Engineer: The target is a DksA/TraR C4-type zinc finger domain-containing protein from the Patescibacteria group: MTKDELKKLDDDLAQEEKVIRNQLSSIAKENPLVKGDFDVVVEDLGKSQEDAAQEAGDLDRDQALVDALERRLKEITSTRQKIKSGKYGKCDNCASEISVARLKAMPVASLCISCAQKPR

The starting design is an 80-residue minibinder: SYEEAVRQLERLRNDPRAAEQAVPIYGSPDDFREAVEMAIIRAILVIRNAGSSEEAREEFARQFRIFLSNVVDALRLAAQ

Co-folded model of the target and the binder:
């Protein structure tokens, strides 16, 4: 990939990172003792909870959303570090270049398609 | 609508044939299902935060367009 393509990718990843962090902050709080660990905020009984059954279902869904967003955020930050260090586009397993077609489809791919298909 | 997109994506997530056909692009059925799940999650977050984040809507549209292009490419390869 060209230097301009890498810059564009990093800018896109920075924007996605910003969106994900905003979404996490709207439904969760980062654990102050464990960086990158977010927990859904649960309101206490200090106010009316007229939709308690719906709220319980929303809390389960919210935790699943947080877990998925944390996973994506880790993929993004790892990929941005590879771009910064000049290692982007190499398979983590075999060090071969990952095809442009695969990187276009999966910009955060860490494995070439051959290694991605192998059992680990 | 975002709700319609979620229904279509959930159908796709649950389709083992689609996951197998996506392997030439995604590498594995699990990687495909993860991509579908992430698309669902982005749509749900837009629905839940209705009108609160234009950036989230733009990000969903960008990622969804990429996802659909990848699915089309996978289907073309599977048809060869």
């Amino acid at each position: 990939m060209t230097k301009d393509e890498l810059k564009k990718l990093d800018d896109d990843l920075a924007q996605e990172e910003k969106v994900i962090r905003n979404q996490l902050s709207s439904i969760a709080k980062e654990n102050p003792l464990v960086k990158g660990d977010f927990d859904v905020v649960v309101e206490d009984l200090g106010k009316s909870q007229e939709d308690a059954a719906q709220e319980a279902g929303d809390l389960d869904r919210d935790q699943a959303l947080v877990d998925a967003l944390e996973r994506r955020l880790k993929e993004i930050t790892s990929t941005r570090q590879k771009i910064k260090s000049g290692k982007y586009g190499k398979c983590d397993n075999c060090a071969s270049e990952i095809s442009v077609a695969r990187l276009k489809a999966m910009p955060v791919a860490s494995l070439c398609i051959s290694c991605a298909q192998k059992p680990r | 609508s975002y709700e319609e997109a979620v229904r279509q994506l959930e159908r796709l997530r649950n389709d083992p044939r689609a996951a197998e056909q996506a392997v030439p692009i995604y590498g594995s059925p699990d990687d495909f299902r993860e991509a579908v799940e992430m698309a669902i999650i982005r749509a749900i977050l837009v629905i839940r935060n209705a009108g609160s984040s234009e950036e989230a809507r733009e990000e969903f549209a960008r990622q969804f367009r990429i996802f659909l292009s990848n699915v089309v490419d996978a289907l073309r390869l599977a048809a060869q």

How does it sit?

Analyst: Every structure and outcome here is computed, with no experimental confirmation. The binder's third helix lays Met38, Ile41 and Leu45 against target Arg72, Leu65, Leu69 and Gln23, while its Arg42 and Arg48 form salt bridges with target Glu16 and Asp62. Its fourth helix runs past target Glu16 and Val19, and its Tyr26 and Asn70 reach a second patch at target Met106 and Ala105.

Engineer: Take that as the reference, replaced whenever a binder substitution improves on it. Would glutamate 59 to glutamine be preferred? The glutamate lies against target Val19 and the like-charged Glu16.

Analyst: No, the reference is predicted to bind better. Glutamine only grazes target Gln15, and binder Gln63 loses its hydrogen bond to target Glu16. Those losses may outweigh any relief from repulsion.

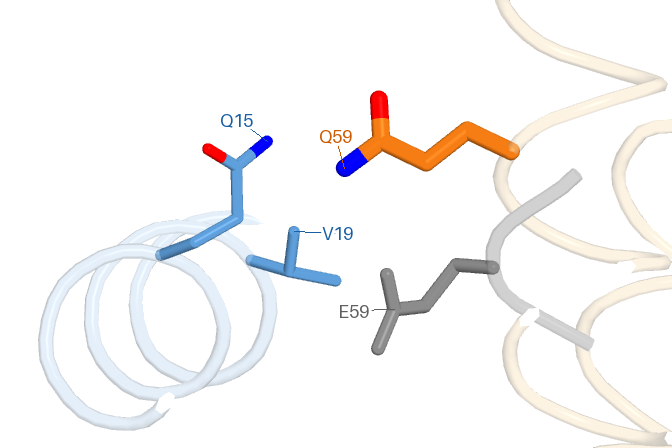
Glutamate 59 (gray) to glutamine (orange) near target Gln15 and Val19 (blue), with the old binder overlaid on the new pose. Dashes in these pictures mark polar contacts in a single prediction; only those that persist from model to model count as bonds in the text.

Engineer: What does phenylalanine 60 to leucine do? The ring has no consistent target contact.

Analyst: It tightens the modelled interaction and is carried forward. Leucine brushes target Val19 and Gln23. Binder Met38 gains packing on target Ala68, and binder Arg42 on target Glu16 and Ile20. Binder Glu59 leaves target Glu16, and binder Glu55 loses its salt bridge to target Lys18. The smaller side chain may let the helices settle differently.

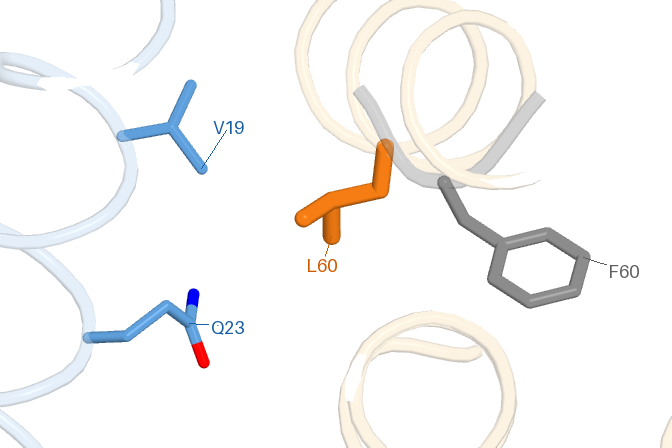
Phenylalanine 60 to leucine near target Val19 and Gln23, with the old binder overlaid on the new pose.

Engineer: Is tyrosine 26 to phenylalanine expected to raise affinity? The tyrosine rests on target Met106 and makes a backbone hydrogen bond with target Arg102.

Analyst: No, a decrease is expected. Phenylalanine keeps both contacts and adds target Ala105, so the contacts don't explain why losing the hydroxyl hurts.

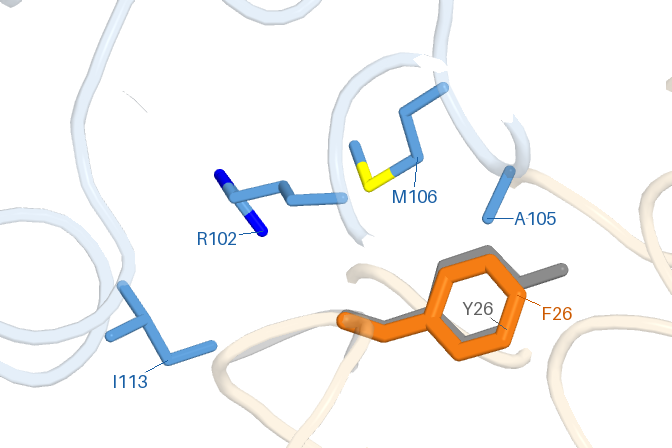
Tyrosine 26 to phenylalanine beside target Arg102, Ala105 and Met106.

Engineer: Leucine 60 lightly touches target Val19 and Gln23. Would changing it to histidine be preferred?

Analyst: No, the prediction favors the reference. Histidine hydrogen-bonds to target Gln23 and contacts appear elsewhere, but binder Arg42 and Leu45 lose packing. A polar ring here may unsettle the third helix.

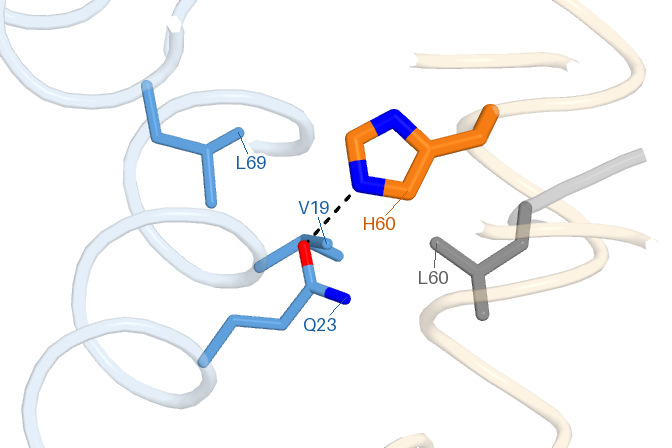
Leucine 60 to histidine near target Val19, Gln23 and Leu69.

Engineer: What does glutamine 63 to tyrosine do? The glutamine sits against target Glu16 and Val19.

Analyst: It loosens the predicted interaction. Tyrosine keeps both contacts and hydrogen-bonds to the backbone of target Glu16, while binder Glu59 trades packing on target Gln15 for a hydrogen bond. No clear cause emerges.

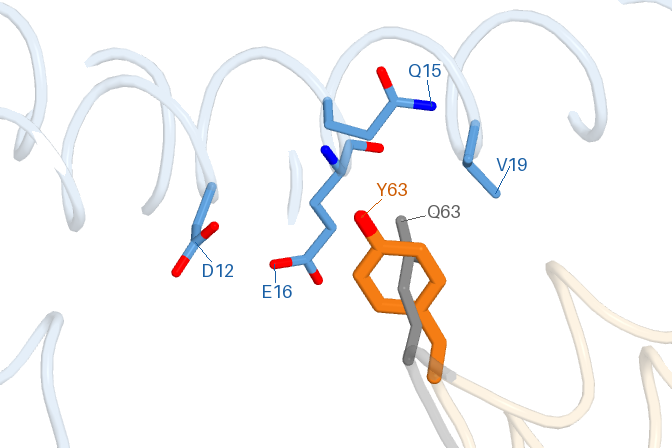
Glutamine 63 to tyrosine beside target Gln15, Glu16 and Val19.

Engineer: At that same spot, should glutamine 63 to threonine increase affinity?

Analyst: No, a large decrease is expected. Threonine scarcely reaches target Val19 and loses target Glu16, and binder Glu59 comes off target Gln15. Glutamine probably offers reach that threonine lacks, without tyrosine's bulk.

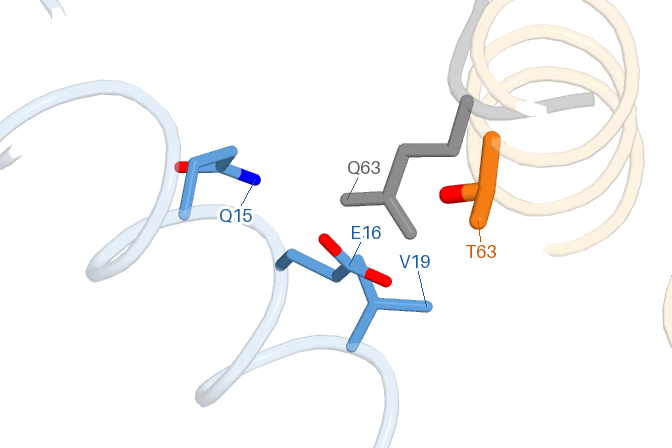
Glutamine 63 to threonine near target Gln15, Glu16 and Val19.

Engineer: Would arginine 62 to glutamate beat the reference? The arginine only skims target Asp12 and Gln15.

Analyst: No, the reference is predicted to bind far better. Glutamate makes no lasting contact, and binder Glu59 again leaves target Gln15. An acid near target Asp12 is probably repelled.

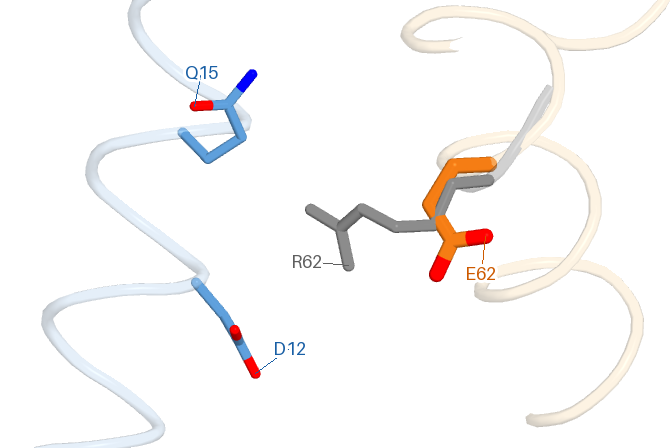
Arginine 62 to glutamate near target Asp12 and Gln15.

Engineer: What about isoleucine 25 to glutamate? The isoleucine makes a backbone hydrogen bond with target Arg102.

Analyst: The modelled interaction loosens greatly. That bond disappears, leaving glancing contact with target Arg102 and Ile113, although binder Asp31 gains a salt bridge to that arginine. A charge may be poorly tolerated beside this partly nonpolar patch.

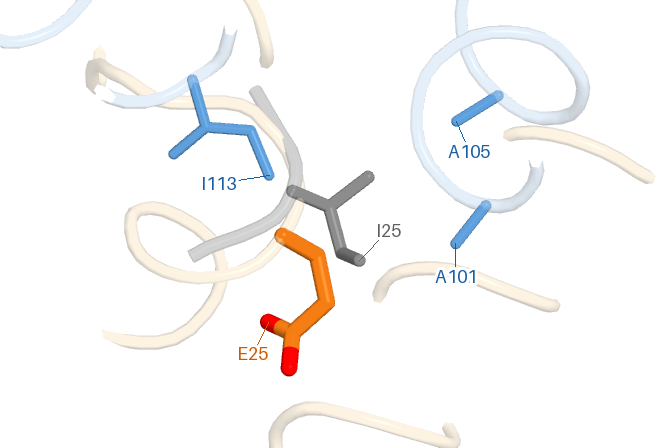
Isoleucine 25 to glutamate near target Ala101, Ala105 and Ile113.

Engineer: Is leucine 60 to valine, at the edge of target Val19 and Gln23, expected to raise affinity?

Analyst: No, a decrease is expected. Valine grazes only target Val19, and binder Leu45 loses target Leu65. Leucine's size and shape seem to seat the helices better than valine or either ring.

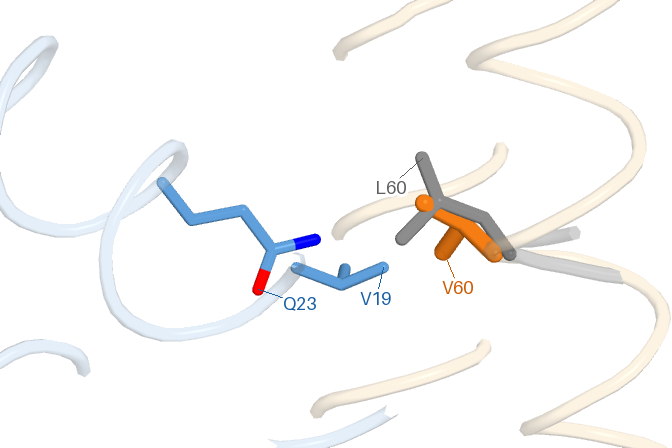
Leucine 60 to valine near target Val19 and Gln23.

Engineer: Would asparagine 70 to valine be preferred? The asparagine leans on target Ala105.

Analyst: No, the reference has better predicted binding. Valine keeps that contact, but binder Ile25 loses its backbone bond to target Arg102, which pairs with binder Asp31. The substitution may shift this whole patch.

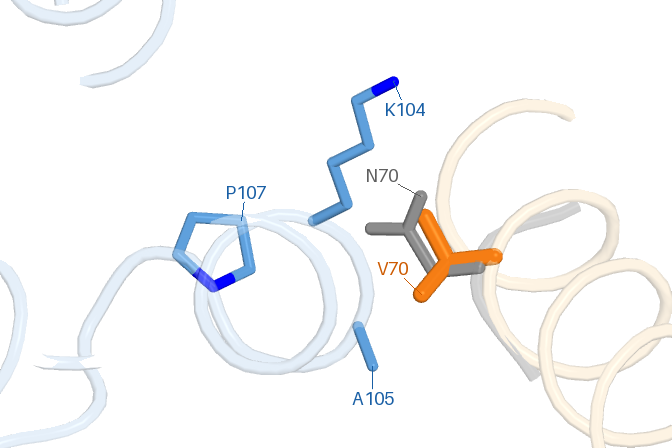
Asparagine 70 to valine beside target Lys104, Ala105 and Pro107.

Engineer: What does arginine 48 to asparagine do? The arginine pairs with target Asp62 and lies along target Leu65.

Analyst: It probably loosens the modelled interaction. Asparagine loses the salt bridge and hardly reaches the leucine, though binder Arg62 gains a bridge to target Asp12. Both length and charge likely matter.

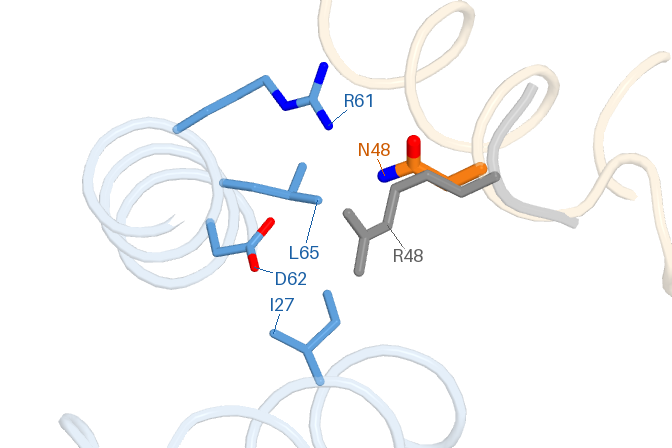
Arginine 48 to asparagine near target Arg61, Asp62 and Leu65.

Engineer: Should glutamate 34 to glutamine increase affinity? The glutamate forms a salt bridge with target Arg71.

Analyst: No, a decrease is expected. Glutamine holds no target contact, and binder Met38 loses target Ala68. The missing charge attraction is a plausible cause.

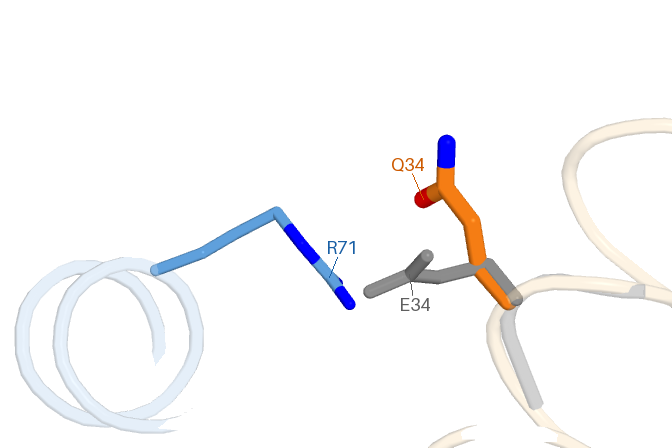
Glutamate 34 to glutamine near target Arg71.

Engineer: Would the leucine 45 to tyrosine variant be preferred? The leucine nestles among target Gln23, Leu65 and Leu69.

Analyst: No, the reference is predicted to bind far better. Tyrosine exchanges target Leu69 for Ile27, binder Ile41 loses target Ala68, and binder Asn49 loses its hydrogen bond to target Gln23. The ring is probably too large here.

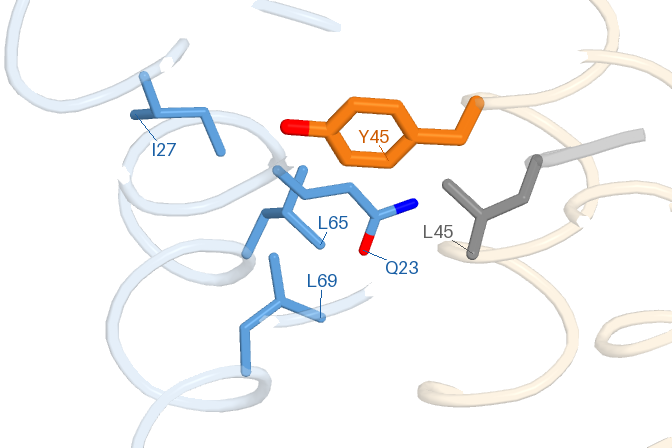
Leucine 45 to tyrosine among target Gln23, Ile27, Leu65 and Leu69.

Engineer: What does phenylalanine 67 to histidine do? The phenylalanine presses against target Glu16 and Arg72.

Analyst: It tightens the predicted interaction and joins Leu60 in the reference. Histidine hydrogen-bonds to target Glu16, though binder Glu34 loses its salt bridge. A polar ring likely suits these charged neighbors better.

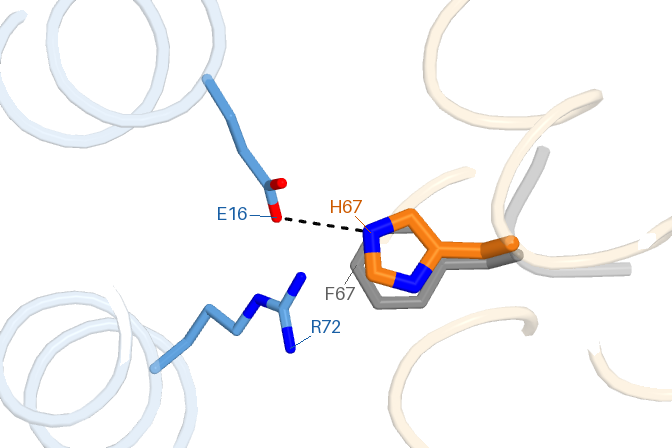
Phenylalanine 67 to histidine beside target Glu16 and Arg72.

Engineer: On this reference, should tyrosine 26 to phenylalanine raise affinity? The tyrosine still meets target Arg102 and Met106.

Analyst: No, a decrease is again expected. Both contacts survive and binder Glu34 regains its bridge, so the hydroxyl's apparent value remains unexplained.

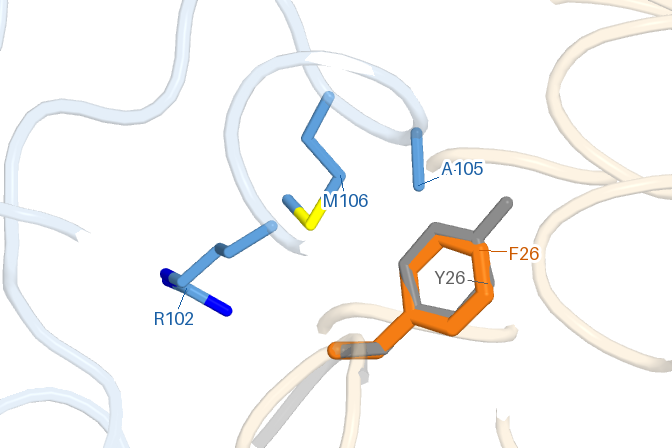
Tyrosine 26 to phenylalanine near target Arg102, Ala105 and Met106.

Engineer: Would glutamate 59 to threonine be preferred? The glutamate now rests on target Gln15.

Analyst: No, computed binding favors the reference. Threonine keeps that contact, and binder His67 gains a hydrogen bond to target Arg72. Both neutral replacements fare worse, so the charge may help, though the contacts don't show how.

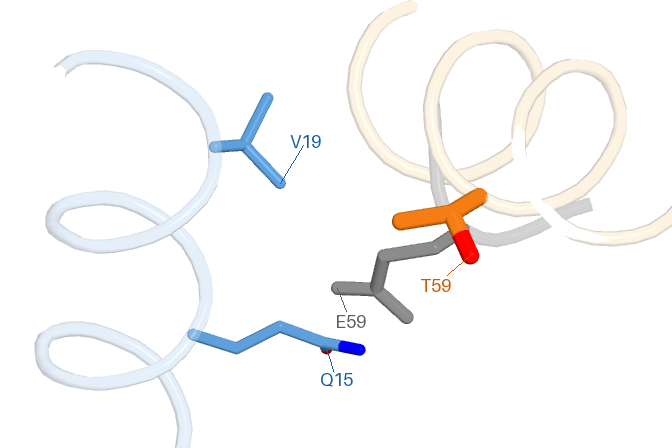
Glutamate 59 to threonine near target Gln15 and Val19.

Engineer: What does serine 28 to threonine do? This loop serine has no stable target contact.

Analyst: It tightens the modelled interaction and is kept. Threonine settles against target Gln117, binder Gly27 gains a backbone hydrogen bond to that glutamine, and binder Tyr26 adds target Ala105. The extra methyl may help seat the loop.

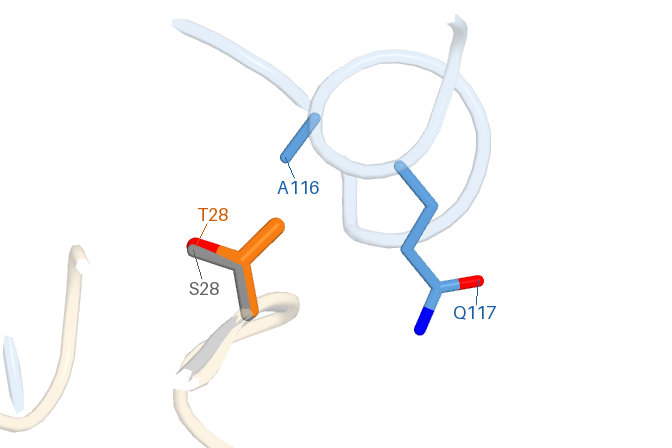
Serine 28 to threonine beside target Ala116 and Gln117.

Engineer: Which design is best overall?

Analyst: The variant combining Leu60, His67 and Thr28, which has a confidently modelled interface and is predicted to bind far better than the start: SYEEAVRQLERLRNDPRAAEQAVPIYGTPDDFREAVEMAIIRAILVIRNAGSSEEAREELARQFRIHLSNVVDALRLAAQ

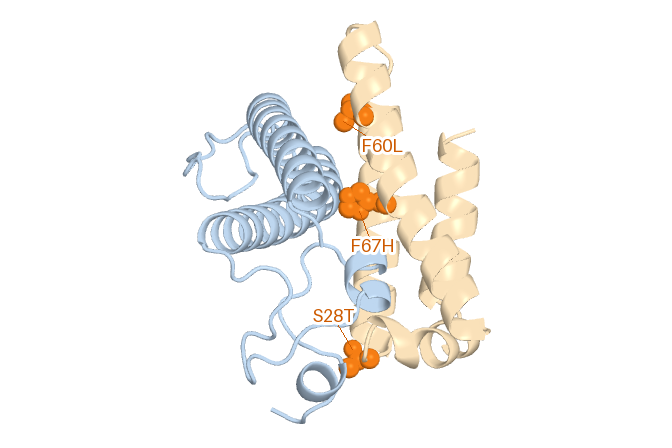
The final complex, with the target pale blue, the binder pale orange and side chains that differ from the start as orange spheres.

Engineer: What does this target want from a binder?

Analyst: The predictions favor a nonpolar center, with binder Ile41 and Leu45 against the target's Leu65 and Leu69 patch, surrounded by binder arginines 42, 48 and 62 facing target acids. On the binder's fourth helix, they favor leucine at 60, glutamine's reach at 63, and histidine at 67 to hydrogen-bond with target Glu16. At the second patch, they favor binder Ile25, Tyr26, Thr28 and Asn70, with backbone bonds to target Arg102 and Gln117.

They disfavor neutralizing binder Glu34 or Glu59, removing the hydroxyl at 26, and probably shortening Arg48. The binder substitutions most worth avoiding, by predicted cost, are glutamate at 25 or 62, threonine at 63, and a bulky tyrosine at 45.